Student: A single glutamate is the only acidic residue at this site on the target, a PaaI family thioesterase from Rhodococcus opacus. Our binder is a 92-residue minibinder.

Target sequence: MNATSIIELLGAHHRRDNAAAGLELEPSESLRNPLGNVHGGVLLCVSELAGHSAVTPHAEFQTTSIAMAFVRPCPGTEPITFAPRMIYRGRTFAVVQVVGRYPSGKTCTTATVTCHRM

Starting binder: SVSLSDIDKESLLRIIFDNVDFLIILIKERKLKTLTVEVTGQAPDKKGNMVTVTLKIEITRRDGEFTVKLPNGTITFDDDGTPVEVKLTEER

Here is the predicted structure of the unmutated complex.
Amino acid sequence: MNATSIIELLGAHHRRDNAAAGLELEPSESLRNPLGNVHGGVLLCVSELAGHSAVTPHAEFQTTSIAMAFVRPCPGTEPITFAPRMIYRGRTFAVVQVVGRYPSGKTCTTATVTCHRM
Amino acid sequence: SVSLSDIDKESLLRIIFDNVDFLIILIKERKLKTLTVEVTGQAPDKKGNMVTVTLKIEITRRDGEFTVKLPNGTITFDDDGTPVEVKLTEER
């Protein structure tokens, strides 16, 4: 299989070698829009990946919706950490909050990822 | 918050076109059939004041095409992210 994984394409990696710990997005010029900010689609993809990865068992759940707020500009010049927090976990669906933060601790994004059991 | 009418059609299309490749790749890798996305951010209004804007879209994959449903219409992309159909209503 020659497909590039979306994590590899985005230049992201799992924090602490633990899928439930979230993802870190490294700075990259190729992921920035003409204004110098990270494309909103990139931030959304990393947030989905971090949120879905926190729902175990991963293979039994599929993301159905993402609600995301861009609360600060994301200039993409520093790494951004996307940390999941389980808000609700039932038998048939889960809701995960994913917060994207700069190293300073300031929030740039918040997301709510909803996954349903397949 | 403000309605979608505060964002002109050209700007909305630019936002979708600039980001669609990431969404298509996500849908392919996660093997999704339908994904609902709601995004909220700040944008200037006609007077330059920053206001909160919310956009809700639905992306559906079928037969190698991706249809993005917007409040004012649809845009369909092929498997490579090339737009193949744009159906938007006029907004005033």
């Amino acid at each position: 299989m020659n497909a590039t994984s979306i994590i590899e394409l985005l230049g992201a990696h799992h924090r602490r070698d633990n899928a439930a710990a979230g993802l870190e997005l490294e700075p990259s010029e190729s992921l920035r829009n003409p204004l110098g900010n990270v494309h909103g689609g990139v931030l959304l993809c990393v947030s989905e990946l971090a949120g879905h990865s926190a729902v175990t068992p991963h293979a039994e759940f599929q993301t159905t919706s993402i609600a995301m707020a861009f609360v600060r500009p994301c200039p993409g010049t520093e790494p951004i950490t996307f940390a999941p927090r389980m808000i609700y976990r039932g038998r048939t669906f889960a809701v995960v909050q994913v917060v994207g933060r700069y190293p300073s601790g300031k929030t740039c994004t918040t997301a709510t990822v909803t996954c349903h059991r397949m | 918050s403000v309605s979608l009418s505060d964002i002109d059609k050209e700007s909305l299309l630019r936002i979708i076109f600039d980001n669609v490749d990431f969404l298509i790749i996500l849908i392919k890798e996660r093997k999704l059939k339908t994904l609902t996305v709601e995004v909220t951010g700040q944008a200037p209004d006609k007077k330059g004041n920053m206001v909160t804007v919310t956009l809700k879209i639905e992306i559906t994959r079928r037969d190698g095409e991706f249809t993005v449903k917007l409040p004012n219409g649809t845009i369909t992309f092929d498997d490579d992210g090339t737009p193949v159909e744009v159906k938007l209503t006029e907004e005033r």

How do the two meet?

Tutor: The binder's first helix lies against the target's helices, where binder R30 forms a salt bridge with that glutamate, E48. The binder's first strand pairs through backbone hydrogen bonds with target T64 to F70. All structures and binding outcomes here are computed, not measured. Each candidate carries substitutions in the binder and is compared with the template, the best design so far.

Student: What comes of F22I, R30H and G41A?

Tutor: Predicted affinity is much lower. On the helix, I22 gives up target H39 and touches C45. H30 still hydrogen-bonds to target E48, but the salt bridge and the hydrogen bond to H52 disappear, plausibly because histidine is shorter and usually uncharged. On the strand, A41 only grazes target F70, as glycine does.

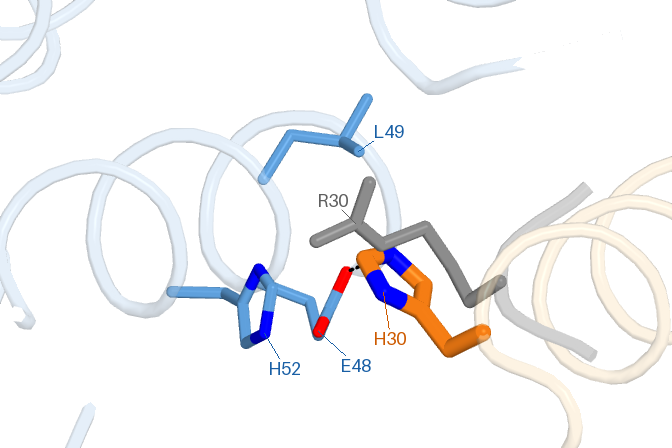
R30H near target E48, L49 and H52, with the old side chain gray, the new one orange and target residues blue. Throughout, dashed lines are the polar contacts of just the one model drawn; the text follows the consensus of the predictions, so the two can differ.

Student: And F22M, E29F and Q42W?

Tutor: They lower predicted affinity. M22 trades target H39 for L10 and C45. Further along the helix, F29 adds target N2, A3 and L49 to I6, while W42 on the strand hydrogen-bonds to the backbone of target F70. These mostly look like gains, so the contacts leave the decline unexplained.

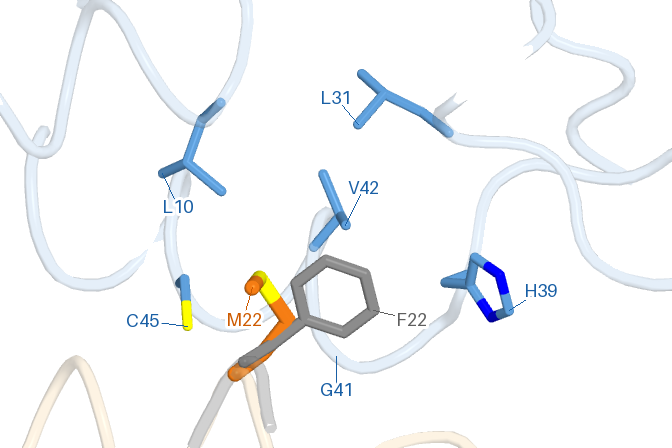
F22M among target L10, H39, G41, V42 and C45.

Student: What about D18S, R30Q and L35Y?

Tutor: Predicted affinity falls sharply, and the binder has no reliable placement. In the template, helix residue D18 just brushes target H39, and strand residue L35 rests on target I66. Glutamine cannot form R30's salt bridge, and tyrosine may be too bulky at 35, but either explanation is an inference.

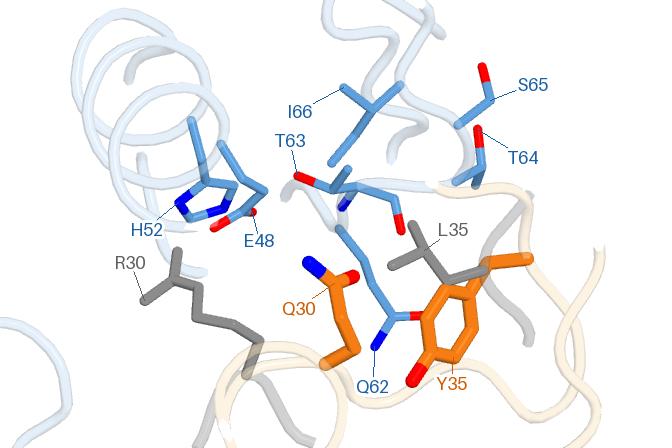
R30Q and L35Y overlaid on the template's pose, near target E48, H52 and I66.

Student: Suppose we take L26P, V37S and E38I.

Tutor: Predicted affinity is far lower, with no trustworthy binding geometry. Proline probably disrupts the helix where L26 meets target I6, C45 and E48. On the strand, serine removes nonpolar surface facing target L44. Isoleucine could in principle keep E38's backbone bonds to target I66 and M68.

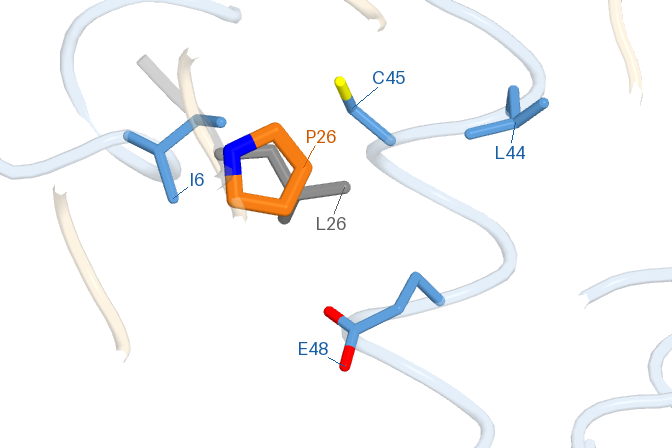
L26P superimposed on the template's pose beside target I6, L44, C45 and E48.

Student: How do D18H, R30N and T40F fare?

Tutor: Predicted affinity drops steeply, and the docking is uncertain. Asparagine lacks arginine's reach and charge for target E48. Rings also replace D18, beside target H39, and strand residue T40, against target A69, so the blame cannot be divided.

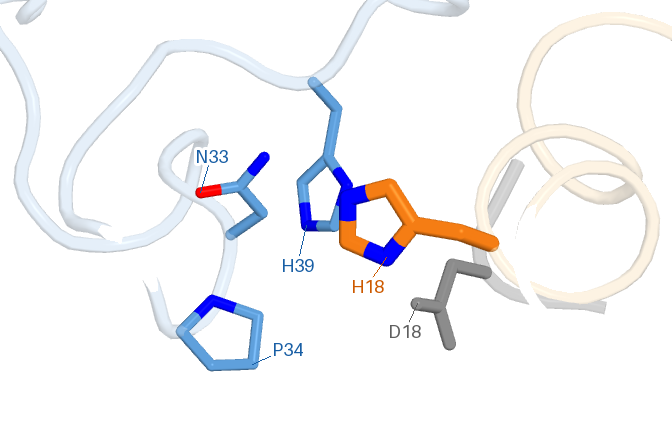
D18H laid onto the template's pose near target N33, P34 and H39.

Student: What happens with D18N, L26F and E38R?

Tutor: The result is much lower predicted affinity. N18 gains a backbone hydrogen bond with target G41, and R38 preserves the strand pairing. F26 keeps target I6 and C45 but exchanges E48 for L49. The ring may fit poorly between the helices, though the contacts do not establish that.

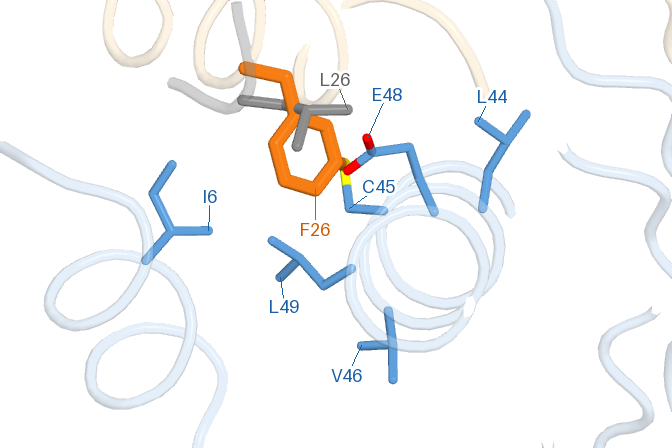
L26F beside target I6, C45, E48 and L49.

Student: And E29A with T40I?

Tutor: Predicted affinity is about the same. A29 still touches target I6, and I40 keeps both the contact with target A69 and the backbone bonds to M68 and F70. Those bonds need no particular side chain, which may explain the tolerance.

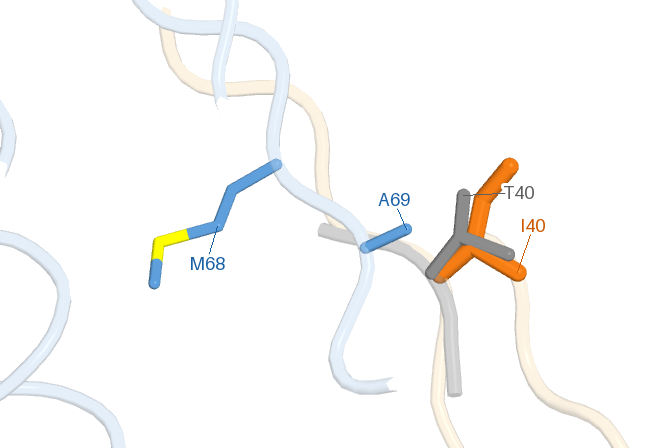
T40I next to target M68 and A69.

Student: What do K31N, L35K and V39I do?

Tutor: They leave predicted affinity far lower, without a dependable pose. In the template, loop residue K31 bonds to target Q62 through its backbone, and strand residue V39 touches target F70. Lysine at 35 would bring a charge toward nonpolar target I66, a plausible cost, although the other substitutions may contribute.

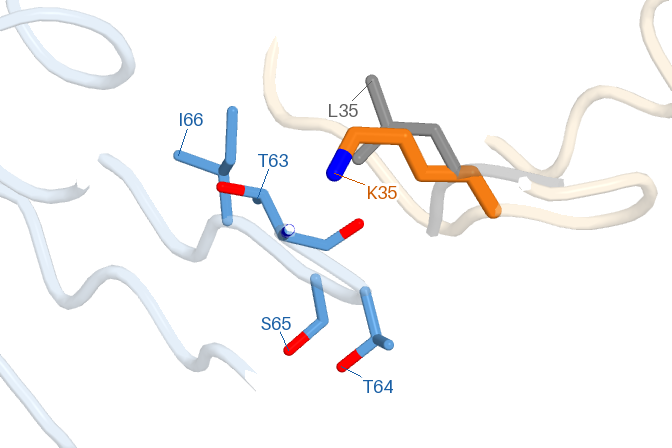
L35K overlaid on the template's pose along target T63 to I66.

Student: How about D18E and F22Y?

Tutor: There is little change in predicted affinity. The longer E18 reaches target H39 more fully. Y22 retains target H39, G41 and V42 and adds L10 and L31. Both preserve the original chemistry, and the extra contact brings no evident benefit.

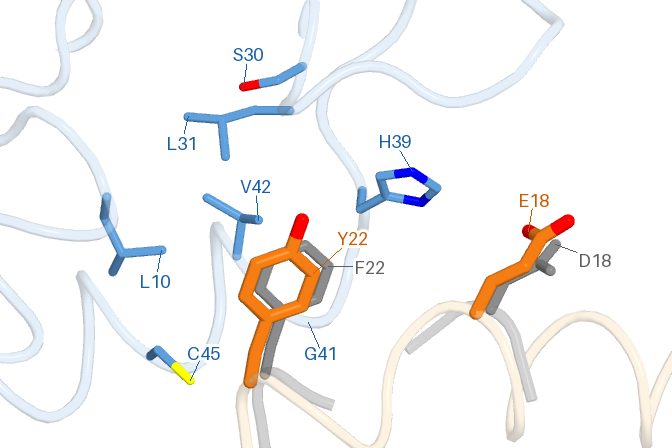
F22Y and D18E near target L10, L31, H39, G41 and V42.

Student: Where do L26F, L35S and V39F leave us?

Tutor: With far lower predicted affinity and no settled arrangement. Rings at 26 and 39 may crowd target C45 and F70, while serine offers target I66 little nonpolar surface.

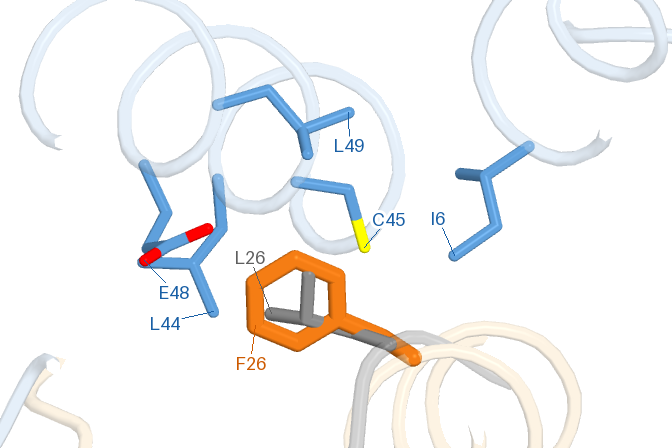
L26F beside target I6, L44, C45, E48 and L49.

Student: What follows from L32D and L35N?

Tutor: Predicted affinity is again much lower, and the placement is unreliable. Loop residue L32 lies against target Q62 in the template, and L35 against target I66. Making both polar probably weakens the packing where the binder's strand begins.

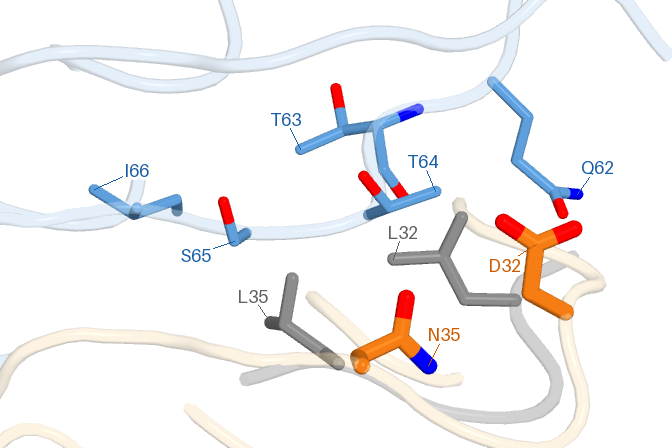
L35N and L32D superimposed on the template's pose along target Q62 to I66.

Student: And F22E with Q42H?

Tutor: Predicted affinity goes down. E22 loses target H39 and sits against G41, V42 and C45, a largely nonpolar patch that probably suits a carboxylate poorly. H42, like the glutamine it replaces, makes no lasting contact with the target.

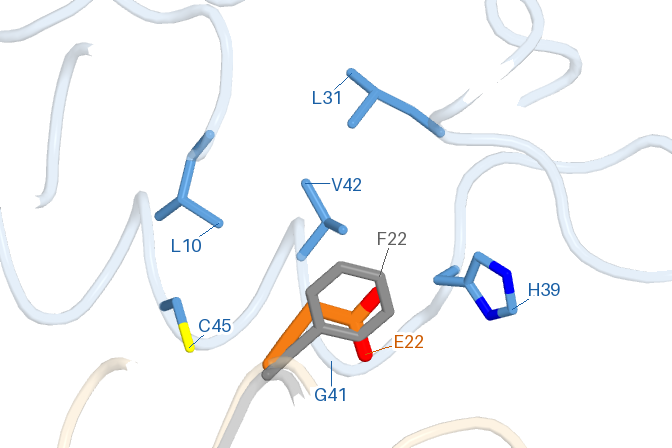
F22E near target H39, G41, V42 and C45.

Student: What about E29A, G41Q and E65L?

Tutor: Predicted affinity is higher, and this candidate becomes the template. A29 keeps target I6, and Q41 now lies against target F70, which glycine hardly reaches. L65, on the third strand, has no steady target contact. Unchanged D18 also gains hydrogen bonds to target N33 and H39. Since E29A with T40I makes little difference, the other substitutions are likelier sources, but neither is isolated.

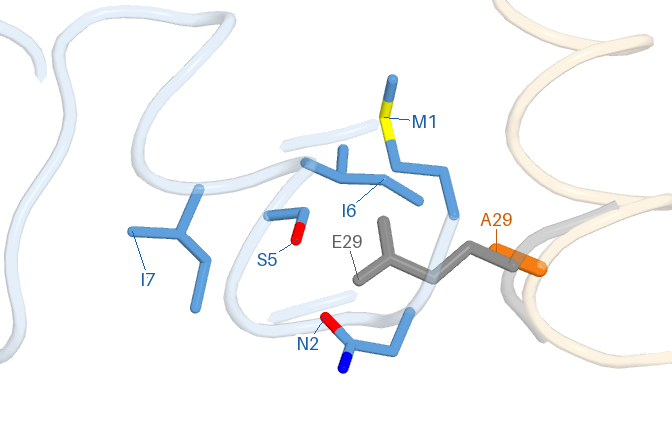
E29A near target M1, N2 and I6.

Student: On that template, what do D18Y, L26Q and A29V give?

Tutor: Much lower predicted affinity. D18 hydrogen-bonds to target N33, H39 and the backbone of G40 and G41, whereas Y18 makes only a backbone bond to H39. Q26 adds a hydrogen bond to target E48, and V29 adds contact with target M1 and N2. Those gains apparently cannot offset the lost network and a polar group at 26.

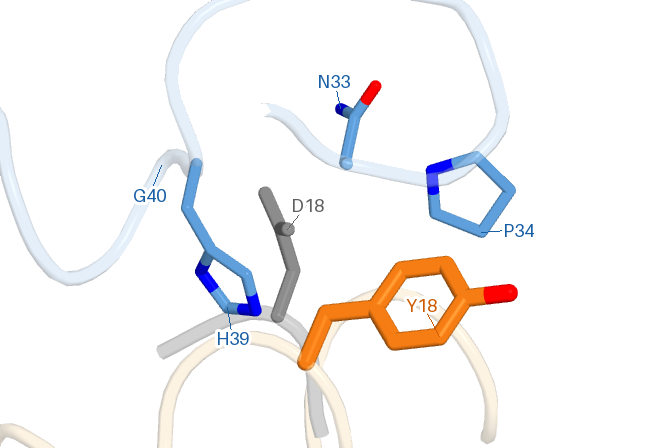
D18Y beside target N33, H39 and G40.

Student: And D18V with A29S?

Tutor: Predicted affinity is lower. Valine has no hydrogen-bonding side chain and merely skims target H39, while S29 keeps target I6 and adds M1. Binder N19 and V37 also lose touch with target L44. The missing bonds at 18 are the likeliest cause.

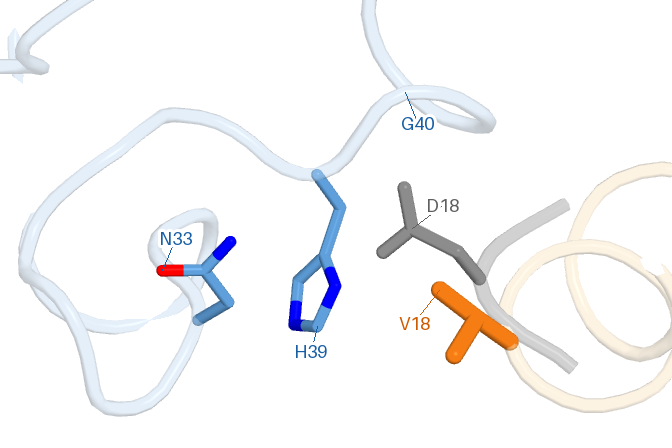
D18V near target N33, H39 and G40.

Student: How does L26Q do alongside R30K?

Tutor: Predicted affinity is far lower, and no convincing pose emerges. Lysine keeps a positive charge for target E48 but lacks arginine's flat, hydrogen-bonding head. Glutamine puts a polar group by target C45. Since L26Q also appears in another much weaker prediction, lysine may not be at fault.

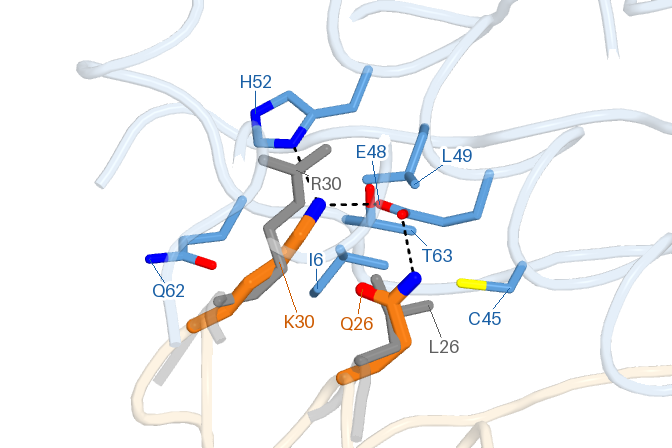
R30K and L26Q laid onto the template's pose near target C45, E48 and H52.

Student: What of I25V and L26E?

Tutor: Predicted affinity falls a long way. On the helix, the shorter V25 loses target I6 and only grazes L9. E26 puts a negative charge close to target E48, which probably repels it. Binder D18 also loses its bonds to target N33 and H39.

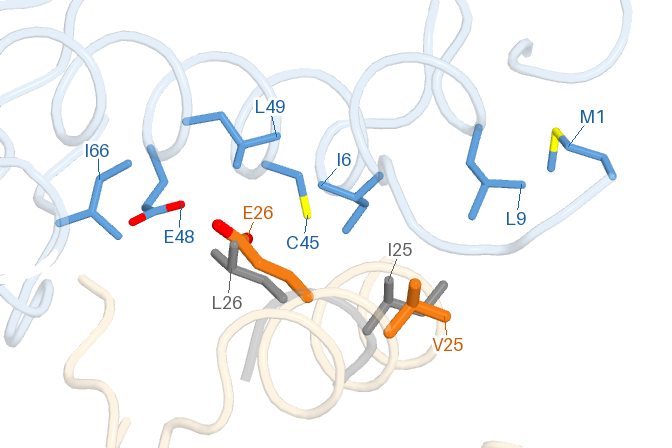
L26E and I25V near target I6, L9, C45 and E48.

Student: What happens with D6E and I57M?

Tutor: Predicted affinity rises, making this the template. Neither position 6, in a loop, nor 57, on the second strand, touches the target consistently before or after. Binder V39 gains contact with target L44. A subtle shift in the fold is possible, but the contacts offer no clear explanation.

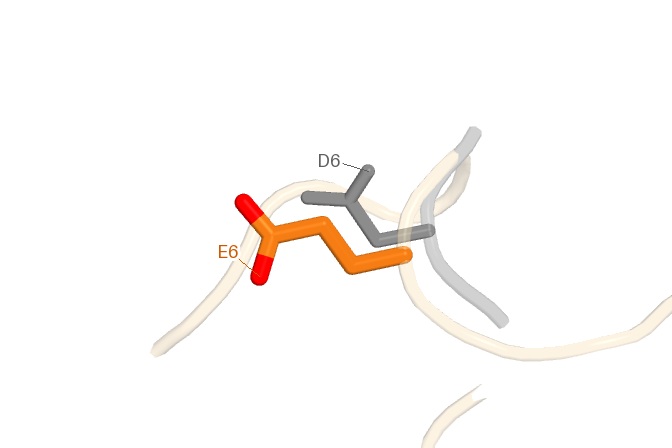
D6E, with no target residue close enough to draw.

Student: And N19Q, F22M and V39T?

Tutor: Predicted affinity is higher, so these substitutions are kept. On the helix, Q19 gives up target G41, including a hydrogen bond to its backbone, but keeps G40 and L44 and reaches F70. Flexible M22 exchanges target H39 for C45 while retaining L10, G41 and V42. T39, shaped much like valine, stays against target L44 and F70. F22M also occurs in a candidate with lower predicted affinity, so the credit belongs to the combination.

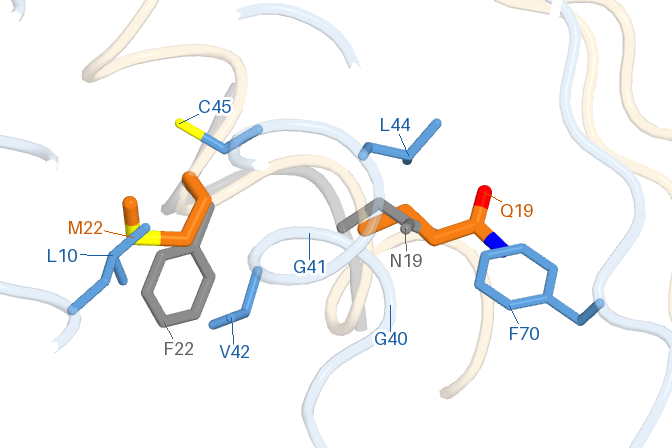
F22M and N19Q among target L10, G40, G41, V42, L44, C45 and F70.

Student: Which design is best overall?

Tutor: That one, carrying D6E, N19Q, F22M, E29A, V39T, G41Q, I57M and E65L. Its modelled interface is confident, and its predicted affinity is far higher than the starting binder's.

Final binder: SVSLSEIDKESLLRIIFDQVDMLIILIKARKLKTLTVETTQQAPDKKGNMVTVTLKMEITRRDGLFTVKLPNGTITFDDDGTPVEVKLTEER

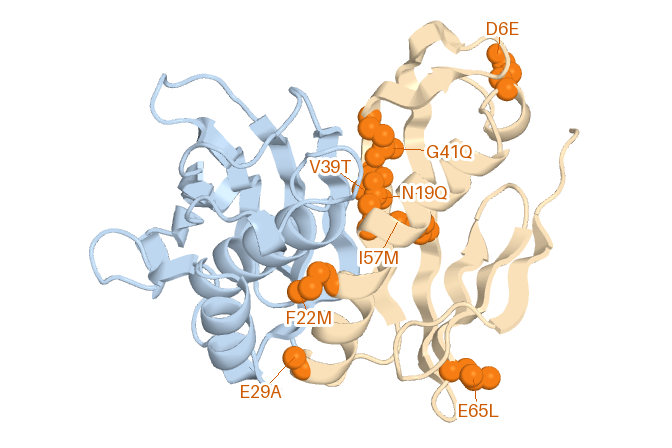
The final complex, with the target pale blue, the binder pale orange and side chains that differ from the start as orange spheres.

Student: So what does this target want from a binder?

Tutor: The predictions favor a helix and a paired strand working together. On the binder's helix, they favor aspartate at 18 for target N33 and H39, methionine or an aromatic residue at 22 over target G41 and V42, leucine at 26 against target C45, and arginine at 30 for target E48 and H52. Alanine suffices at 29.

On the strand, they favor backbone pairing through binder 36, 38 and 40, leucine at 35 against target I66, and compact side chains at 37 and 39 near target L44. Glutamines at 19 and 41 both reach target F70 in the best design.

They argue against proline, rings or polar groups at 26, acid at 22, and replacing L35 or R30. Because substitutions always come in groups here, each preference remains an inference, and additional contacts alone do not ensure higher predicted affinity.